# Tuning a two-helix minibinder against a threonine/serine exporter-like domain

The target is the threonine/serine exporter-like N-terminal domain-containing protein from Clostridium fessum. Every structure and binding outcome described here was computed by a structure prediction model, and none was measured in a laboratory.

Target sequence: MDLLIRQMLNIGEAMYYAGAEISRIEETLYRLGKAYGAEHMNVYAITSSILITMEFRGMEAVTQSRRIRRDAMDLSKLNHLYRLCCDCIDSPIPVKL

Starting binder sequence: SSEALELLEEVVADLKLVLDEAERKGPSKKRAEKLEDIVRVRKKQAKKLMDKLEKEGASDEDMKIVKGLQKELDDYTKRVDKLKAR

A model of the two together, with the target as the first chain:
């Protein structure tokens, strides 16, 4: 579902602005996608963009990207976002808009 | 429609960004393999958008842009191959 991948991009973008390392962003989003049932995950992040490919069993791969315009450091926001992601990985909830 | 063309341009521009960064940094073998997979899937996405534009009867000017973007995508495949061979 394209909705899930958009929410993952929102999370990844927020992690960038909160100052997360790129490898942490890739690892977190990879785990989140797997927790929601993705059979194949590819999260490729650079300082200016996040690209995600997700494939669910019996479905074609879906790919989307998000451009990152600036860096902002906020360690408390990063910790909050990280905790939210860990909670979803451990106990996935329905994706809502 | 113009939405399909905008998406196609975005797909190609995104690939340019990641390839430019990868060539500057000299990626590990594993990271280059991730990049190759991204390029492969995004090229399929771009192909679908190009087919949609042809079906919808995109203007001659828009199709000129599409052909240029297709040439860029072909170049990106070659650039990824070079990165893997390093």

## 1. V11A/V18A/D37N

What happens if two valines on helix 1 shrink to alanine while an aspartate on helix 2 loses its charge? Computed binding goes down, and the starting design stays the running best. In that design, V18 rests against the target's Y44, I46 and L51, while D37 hydrogen-bonds to H40 and N42. In the variant, A18 no longer reaches I46, and N37 keeps only the bond to N42. The smaller side chain at 18 probably covers less of the target's greasy surface, but three edits moved together, so none can be blamed alone.

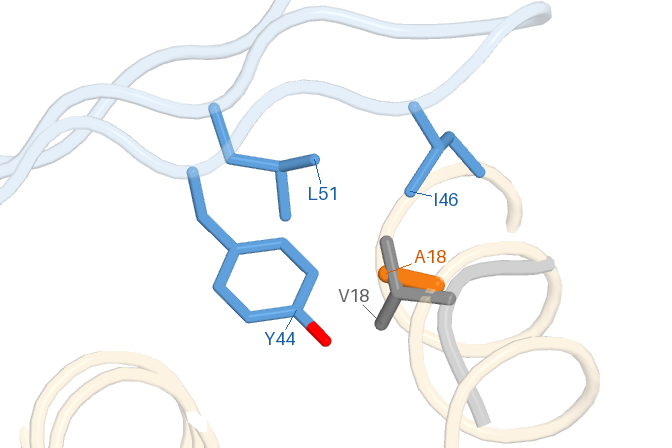
V18A on the binder, with the target's Y44, I46 and L51; the old side chain is gray, the new one orange and the target's residues blue. Each close-up shows one of several predicted models, with close polar atoms joined by dashes; a bond that most other predictions lack is treated as absent in the text.

## 2. V41T

Can threonine stand in for valine, a side chain of similar size, in the middle of helix 2? It is expected to hurt, so V41 stays. The valine sits against the target's T53 and T63; the threonine keeps T53 but trades T63 for A61. Elsewhere V11 and D14 pick up contacts, yet the prediction still falls. A likely reason is that threonine's hydroxyl is costly to bury and finds no hydrogen bond here.

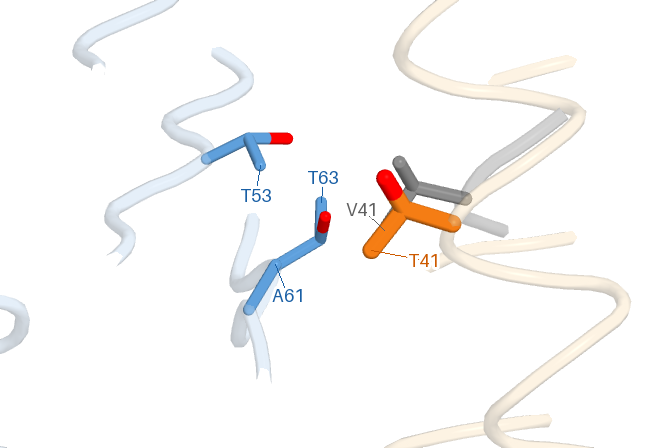
V41T on the binder, with the target's T53, A61 and T63.

## 3. V11A

What does V11 on helix 1 contribute by itself? Trimmed to alanine, it takes computed binding down sharply, and the edit is dropped. The contacts don't explain this well: V11 has no lasting contact with the target in the running best, and the variant isn't placed reliably enough to read its own. Oddly, the same edit did less damage in the triple variant above, so the size of this drop deserves some caution.

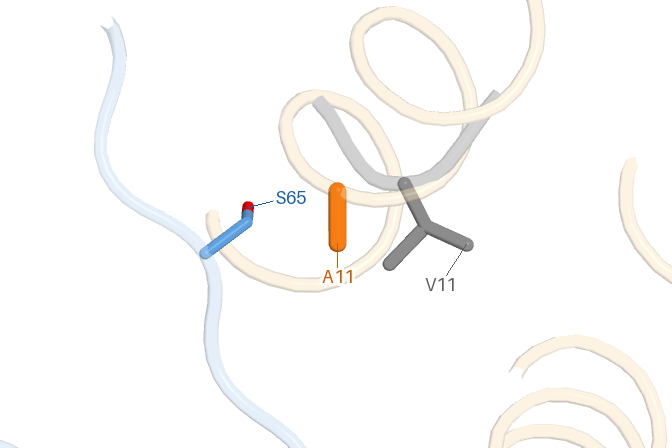
V11A on the binder, with the target's S65.

## 4. L17Y/R42N/Q45F

How does the design respond to an aromatic at 17 on helix 1, plus a shorter polar side chain at 42 and an aromatic at 45 on helix 2? Computed binding goes up, and all three edits carry forward. Y17 keeps L17's contact with the target's R67 and adds a hydrogen bond to it. N42 holds on to R42's hydrogen bond to T63 while giving up the looser packing there. F45, however, loses the contact Q45 had with T63. The gain belongs to the trio; nothing yet says which edit earns it.

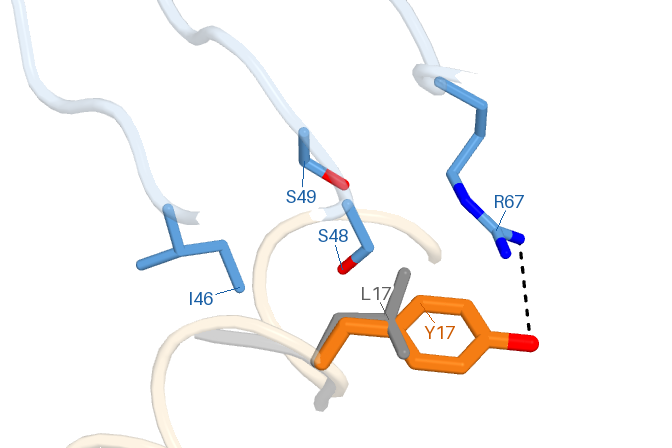
L17Y on the binder, with the target's I46, S48, S49 and R67.

## 5. Y17L

Does the new tyrosine at 17 earn its place? Turning it back to leucine is expected to help, so L17 returns and joins N42 and F45 in the running best. The leucine still lies along the target's R67 but gives up the tyrosine's hydrogen bond. That bond evidently wasn't worth much in the model, perhaps because a smaller, greasy side chain suits the spot better than a bulky aromatic.

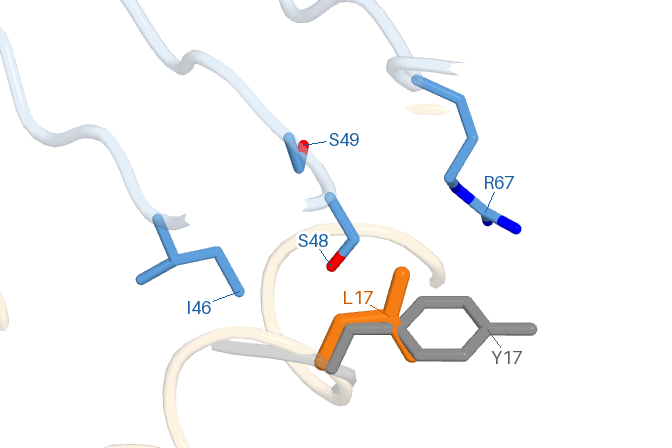
Y17L on the binder, with the target's I46, S48, S49 and R67.

## 6. L15I

Does the shape of the greasy side chain at 15, on helix 1, matter? Swapping leucine for isoleucine leaves computed binding about where it was, and L15 is kept. The leucine rests on the target's L51, and the isoleucine only grazes it. Meanwhile V18 gains contact with L51 and L17 with S48, which may make up the difference.

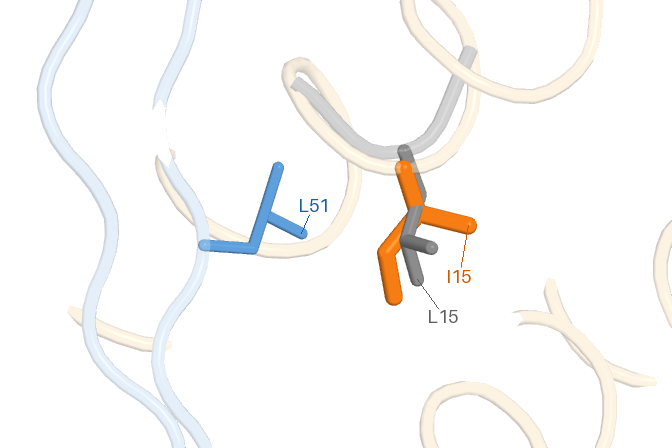
L15I on the binder, with the target's L51.

## 7. L15A

And if most of that side chain is removed? With alanine at 15, computed binding drops steeply, and the running best is unchanged. The leucine's contact with the target's L51 has no dependable counterpart, because the model no longer places the variant with confidence. Alanine is probably too small to fill the space that leucine and isoleucine both can.

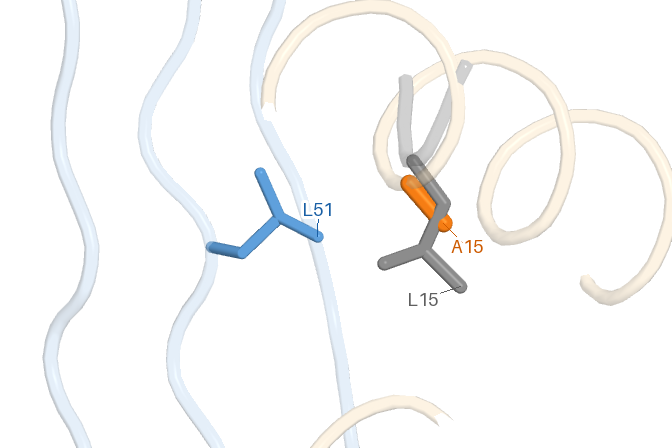
L15A on the binder, laid onto the earlier design's pose, with the target's L51.

## 8. V11A

The running best has changed since V11 was trimmed; does alanine fare differently now? No: the predicted loss is again large, and V11 stays. This time the valine has clear partners, the target's T63 and Q64, and alanine keeps only T63. L7, D14 and V18 all gain contacts, but they don't rescue the prediction. Valine's extra bulk seems to matter here.

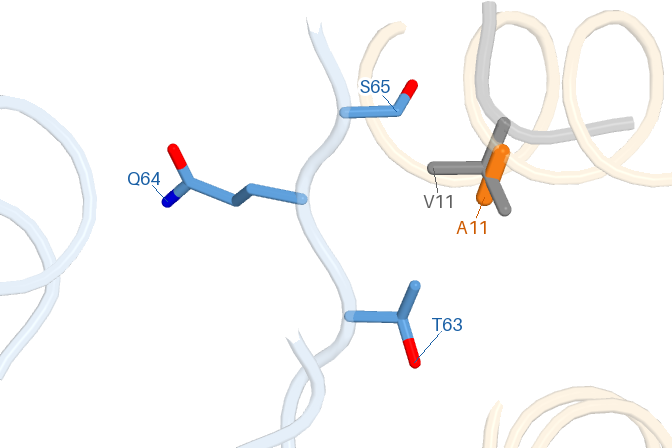
V11A on the binder, with the target's T63, Q64 and S65.

## 9. L15Y/R31M/L35R

What if helix 1 takes a tyrosine at 15 while helix 2 swaps its arginine at 31 for methionine and its leucine at 35 for arginine? Computed binding falls far, and none of the three is kept. In the running best, R31 forms a salt bridge with the target's E26 and hydrogen bonds to Y44 and the backbone of A45, while L35 lies against Y44 and L15 against L51. The variant has no trustworthy pose to compare. Uncharged methionine can't replace the salt bridge, though the loss can't be divided among the edits.

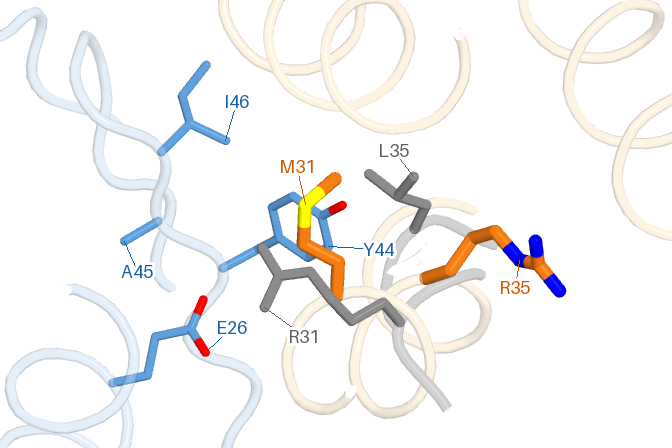
R31M and L35R on the binder, laid onto the earlier design's pose, with the target's E26, Y44, A45 and I46.

## 10. E21Y

E21 on helix 1 sits against the target's I46; would an aromatic do better beside that greasy neighbor? It is expected to hurt, and the glutamate remains. Y21 still touches I46, so the local contact survives, while V11 loses its hold on Q64. The contacts give only a partial account of the drop.

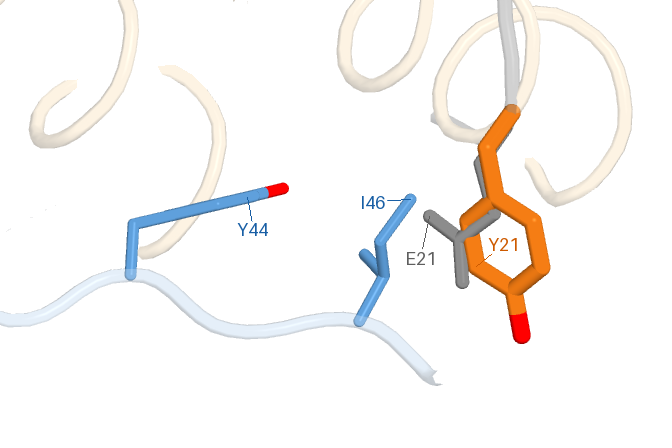
E21Y on the binder, with the target's Y44 and I46.

## 11. E10I

Does helix 1 need its negative charge at 10? Replacing the glutamate with isoleucine makes next to no difference to computed binding, and E10 is retained. Both side chains only brush the target's S65. With so little contact either way, a small effect is unsurprising.

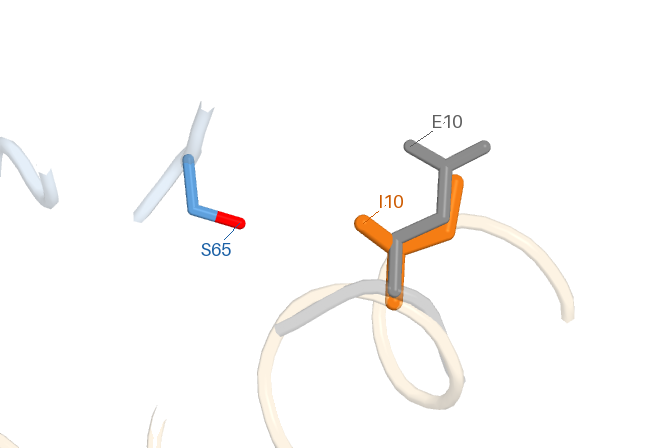
E10I on the binder, with the target's S65.

## 12. L17I

Leucine improved on tyrosine at 17, so is isoleucine any different? Computed binding holds steady, and L17 stays. Either side chain rests on the target's R67, and the variant also brings V18 onto L51. The two are equal in size and equally greasy, which probably explains the tie.

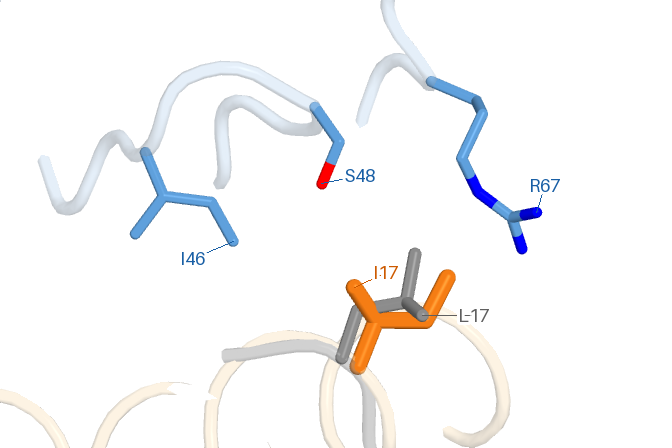
L17I on the binder, with the target's I46, S48 and R67.

## 13. N42V

Is the hydrogen bond from N42, on helix 2, dispensable if a greasy side chain takes its place? With valine there, computed binding collapses, and N42 is kept. The asparagine bonds to the target's T63; valine's side chain can't form a hydrogen bond, which may be the problem. The model gives no reliable pose for the variant, so its new contacts are unknown.

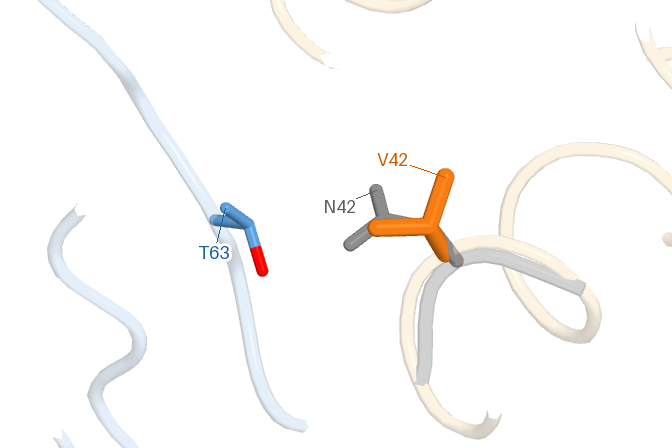
N42V on the binder, laid onto the earlier design's pose, with the target's T63.

## 14. E21I

Tyrosine at 21 lowered the prediction; does a smaller greasy side chain suit the target's I46 better? Isoleucine is expected to hurt badly, and E21 holds its place. The glutamate's contact with I46 can't be compared with the variant's, whose pose is unreliable. On paper, isoleucine beside isoleucine looks favorable, so the contacts leave this result unexplained.

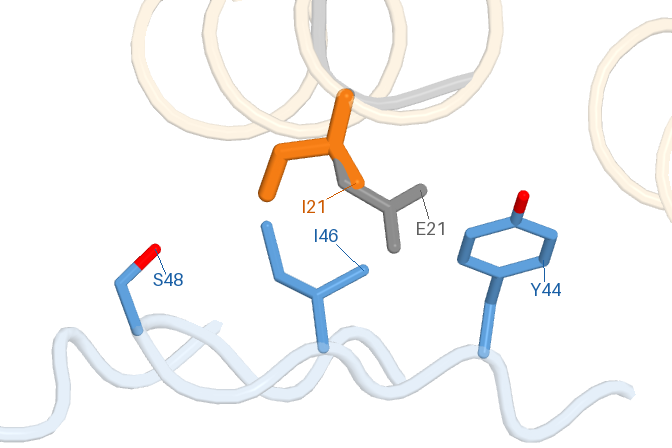
E21I on the binder, laid onto the earlier design's pose, with the target's Y44, I46 and S48.

## 15. K48N

Near the end of the interface on helix 2, K48 makes a salt bridge with the target's E60; can a neutral side chain do the job? Computed binding barely moves with asparagine, and the lysine is kept. N48 replaces the salt bridge with a hydrogen bond to the same E60. Keeping a polar link to that acid may be enough.

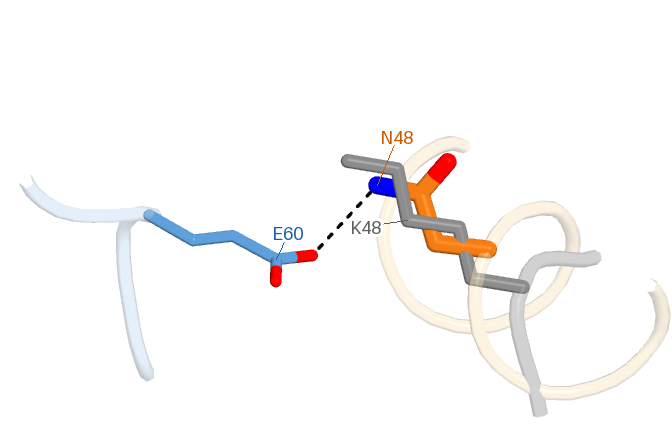
K48N on the binder, with the target's E60.

## 16. N42A

Valine failed to replace N42, but is it valine's bulk that causes trouble? Alanine, which is smaller, also sends computed binding down sharply, and N42 stays. The asparagine's hydrogen bond to the target's T63 is again beyond the new side chain's reach chemically, and again the variant isn't confidently placed. Two nonpolar replacements of different size now fare badly, which points toward polarity as the likelier need.

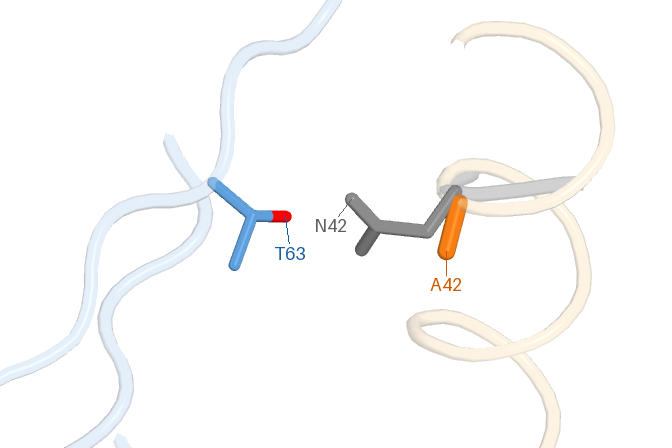
N42A on the binder, laid onto the earlier design's pose, with the target's T63.

## 17. F45Q

F45 on helix 2 has no lasting contact with the target; does glutamine find one? It does, and computed binding goes up, so Q45 enters the running best. The glutamine's side chain hydrogen-bonds to the target's E60 and to the backbone of A61. A polar side chain probably fits this polar patch better than an aromatic ring left without a partner.

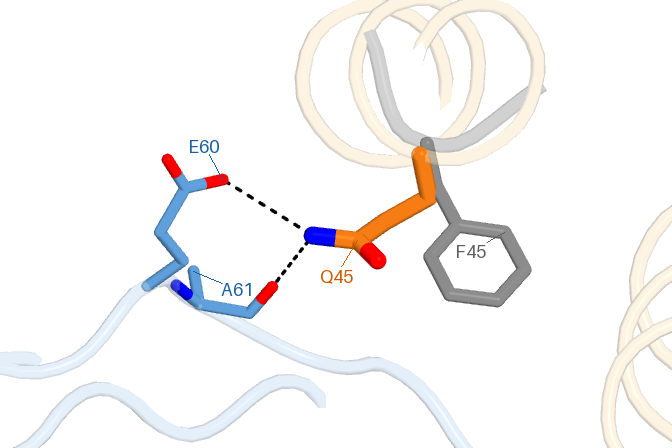
F45Q on the binder, with the target's E60 and A61.

## 18. L35N

L35 on helix 2 lies against the target's Y44; would a polar side chain that can also hydrogen-bond to it do as well? Asparagine takes computed binding down by a wide margin, and L35 remains. N35 does bond to Y44 and still touches it, but R31 loses both its salt bridge with E26 and its hydrogen bond to the backbone of A45. Those losses are a plausible reason for the fall.

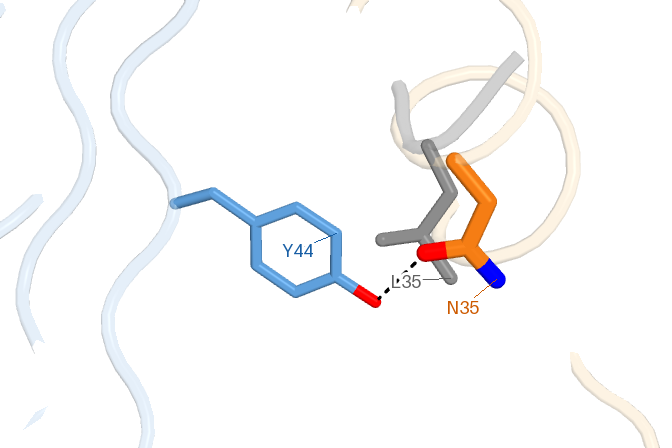
L35N on the binder, with the target's Y44.

## 19. D14S/V18F/E21V

Can helix 1 trade two acids, D14 and E21, for serine and valine while V18 grows into phenylalanine? Computed binding falls steeply, and the running best stands. F18 reaches more of the target, adding S49, I50 and L51 to Y44 and I46. S14 keeps D14's hydrogen bond to S65 but not its salt bridge with R67, and V11, L15 and L17 each lose a contact. Losing the charge pair may outweigh the wider greasy contact, though the edits can't be separated.

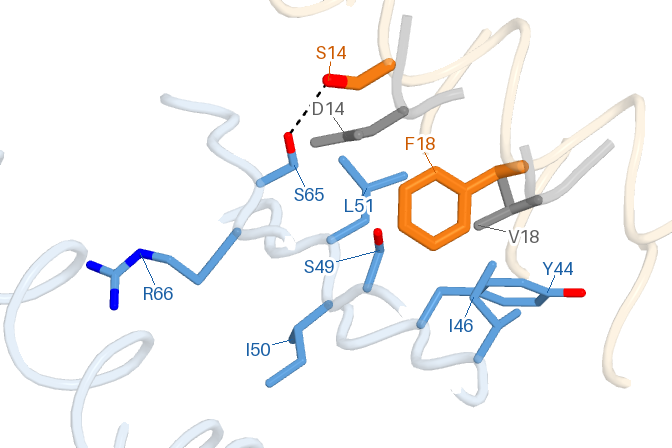
V18F and D14S on the binder, with the target's Y44, I46, S49, I50, L51, S65 and R66.

## The best design

The overall best is the variant from trial 17, whose predicted binding is far better than the starting design's. With positions 17 and 45 back to their original residues, it differs from the start by a single edit, R42N, so the whole predicted gain rests on that change.

Final binder sequence: SSEALELLEEVVADLKLVLDEAERKGPSKKRAEKLEDIVRVNKKQAKKLMDKLEKEGASDEDMKIVKGLQKELDDYTKRVDKLKAR

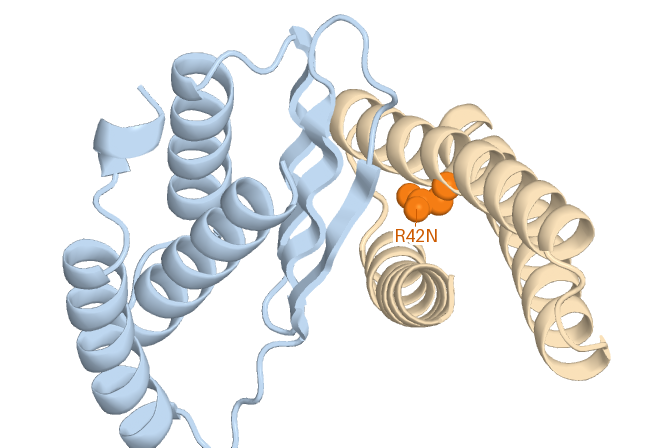
The whole final complex, with the target in pale blue, the binder in pale orange and the side chain that differs from the start, N42, as orange spheres.

## What this target wants from a binder

The predictions favor a greasy strip flanked by polar and charged contacts. On helix 1, V11 and L15 need real bulk: alanine fails at both, while isoleucine matches leucine at 15. Position 17 accepts leucine or isoleucine against the target's R67 and does less well with tyrosine. On helix 2, L35 should stay greasy beside Y44, and V41 is preferred over threonine.

The polar positions are just as particular. Asparagine at 42, bonded to T63, is favored over arginine, valine and alanine. Glutamine at 45 is favored over phenylalanine near E60 and A61. At 48, lysine and asparagine do equally well, both linked to E60. E21 is best left alone, since tyrosine and isoleucine each lower the prediction, even though its contacts don't show why.

Some lessons are looser. D14, V18, R31 and D37 make sensible contacts, including salt bridges from D14 to R67 and from R31 to E26, but they changed only alongside other residues, so their individual worth is unproven. K34 and I38 touch the target too and were never varied. Position 10 looks free to change.

What to avoid, as far as the predictions go, is shaving down the greasy residues of helix 1, placing a nonpolar side chain at 42, or judging an edit by its new contacts alone: Y17, N35 and F18 all gained some, and none came out ahead of the residue it was tested against in the trials that followed or contained it.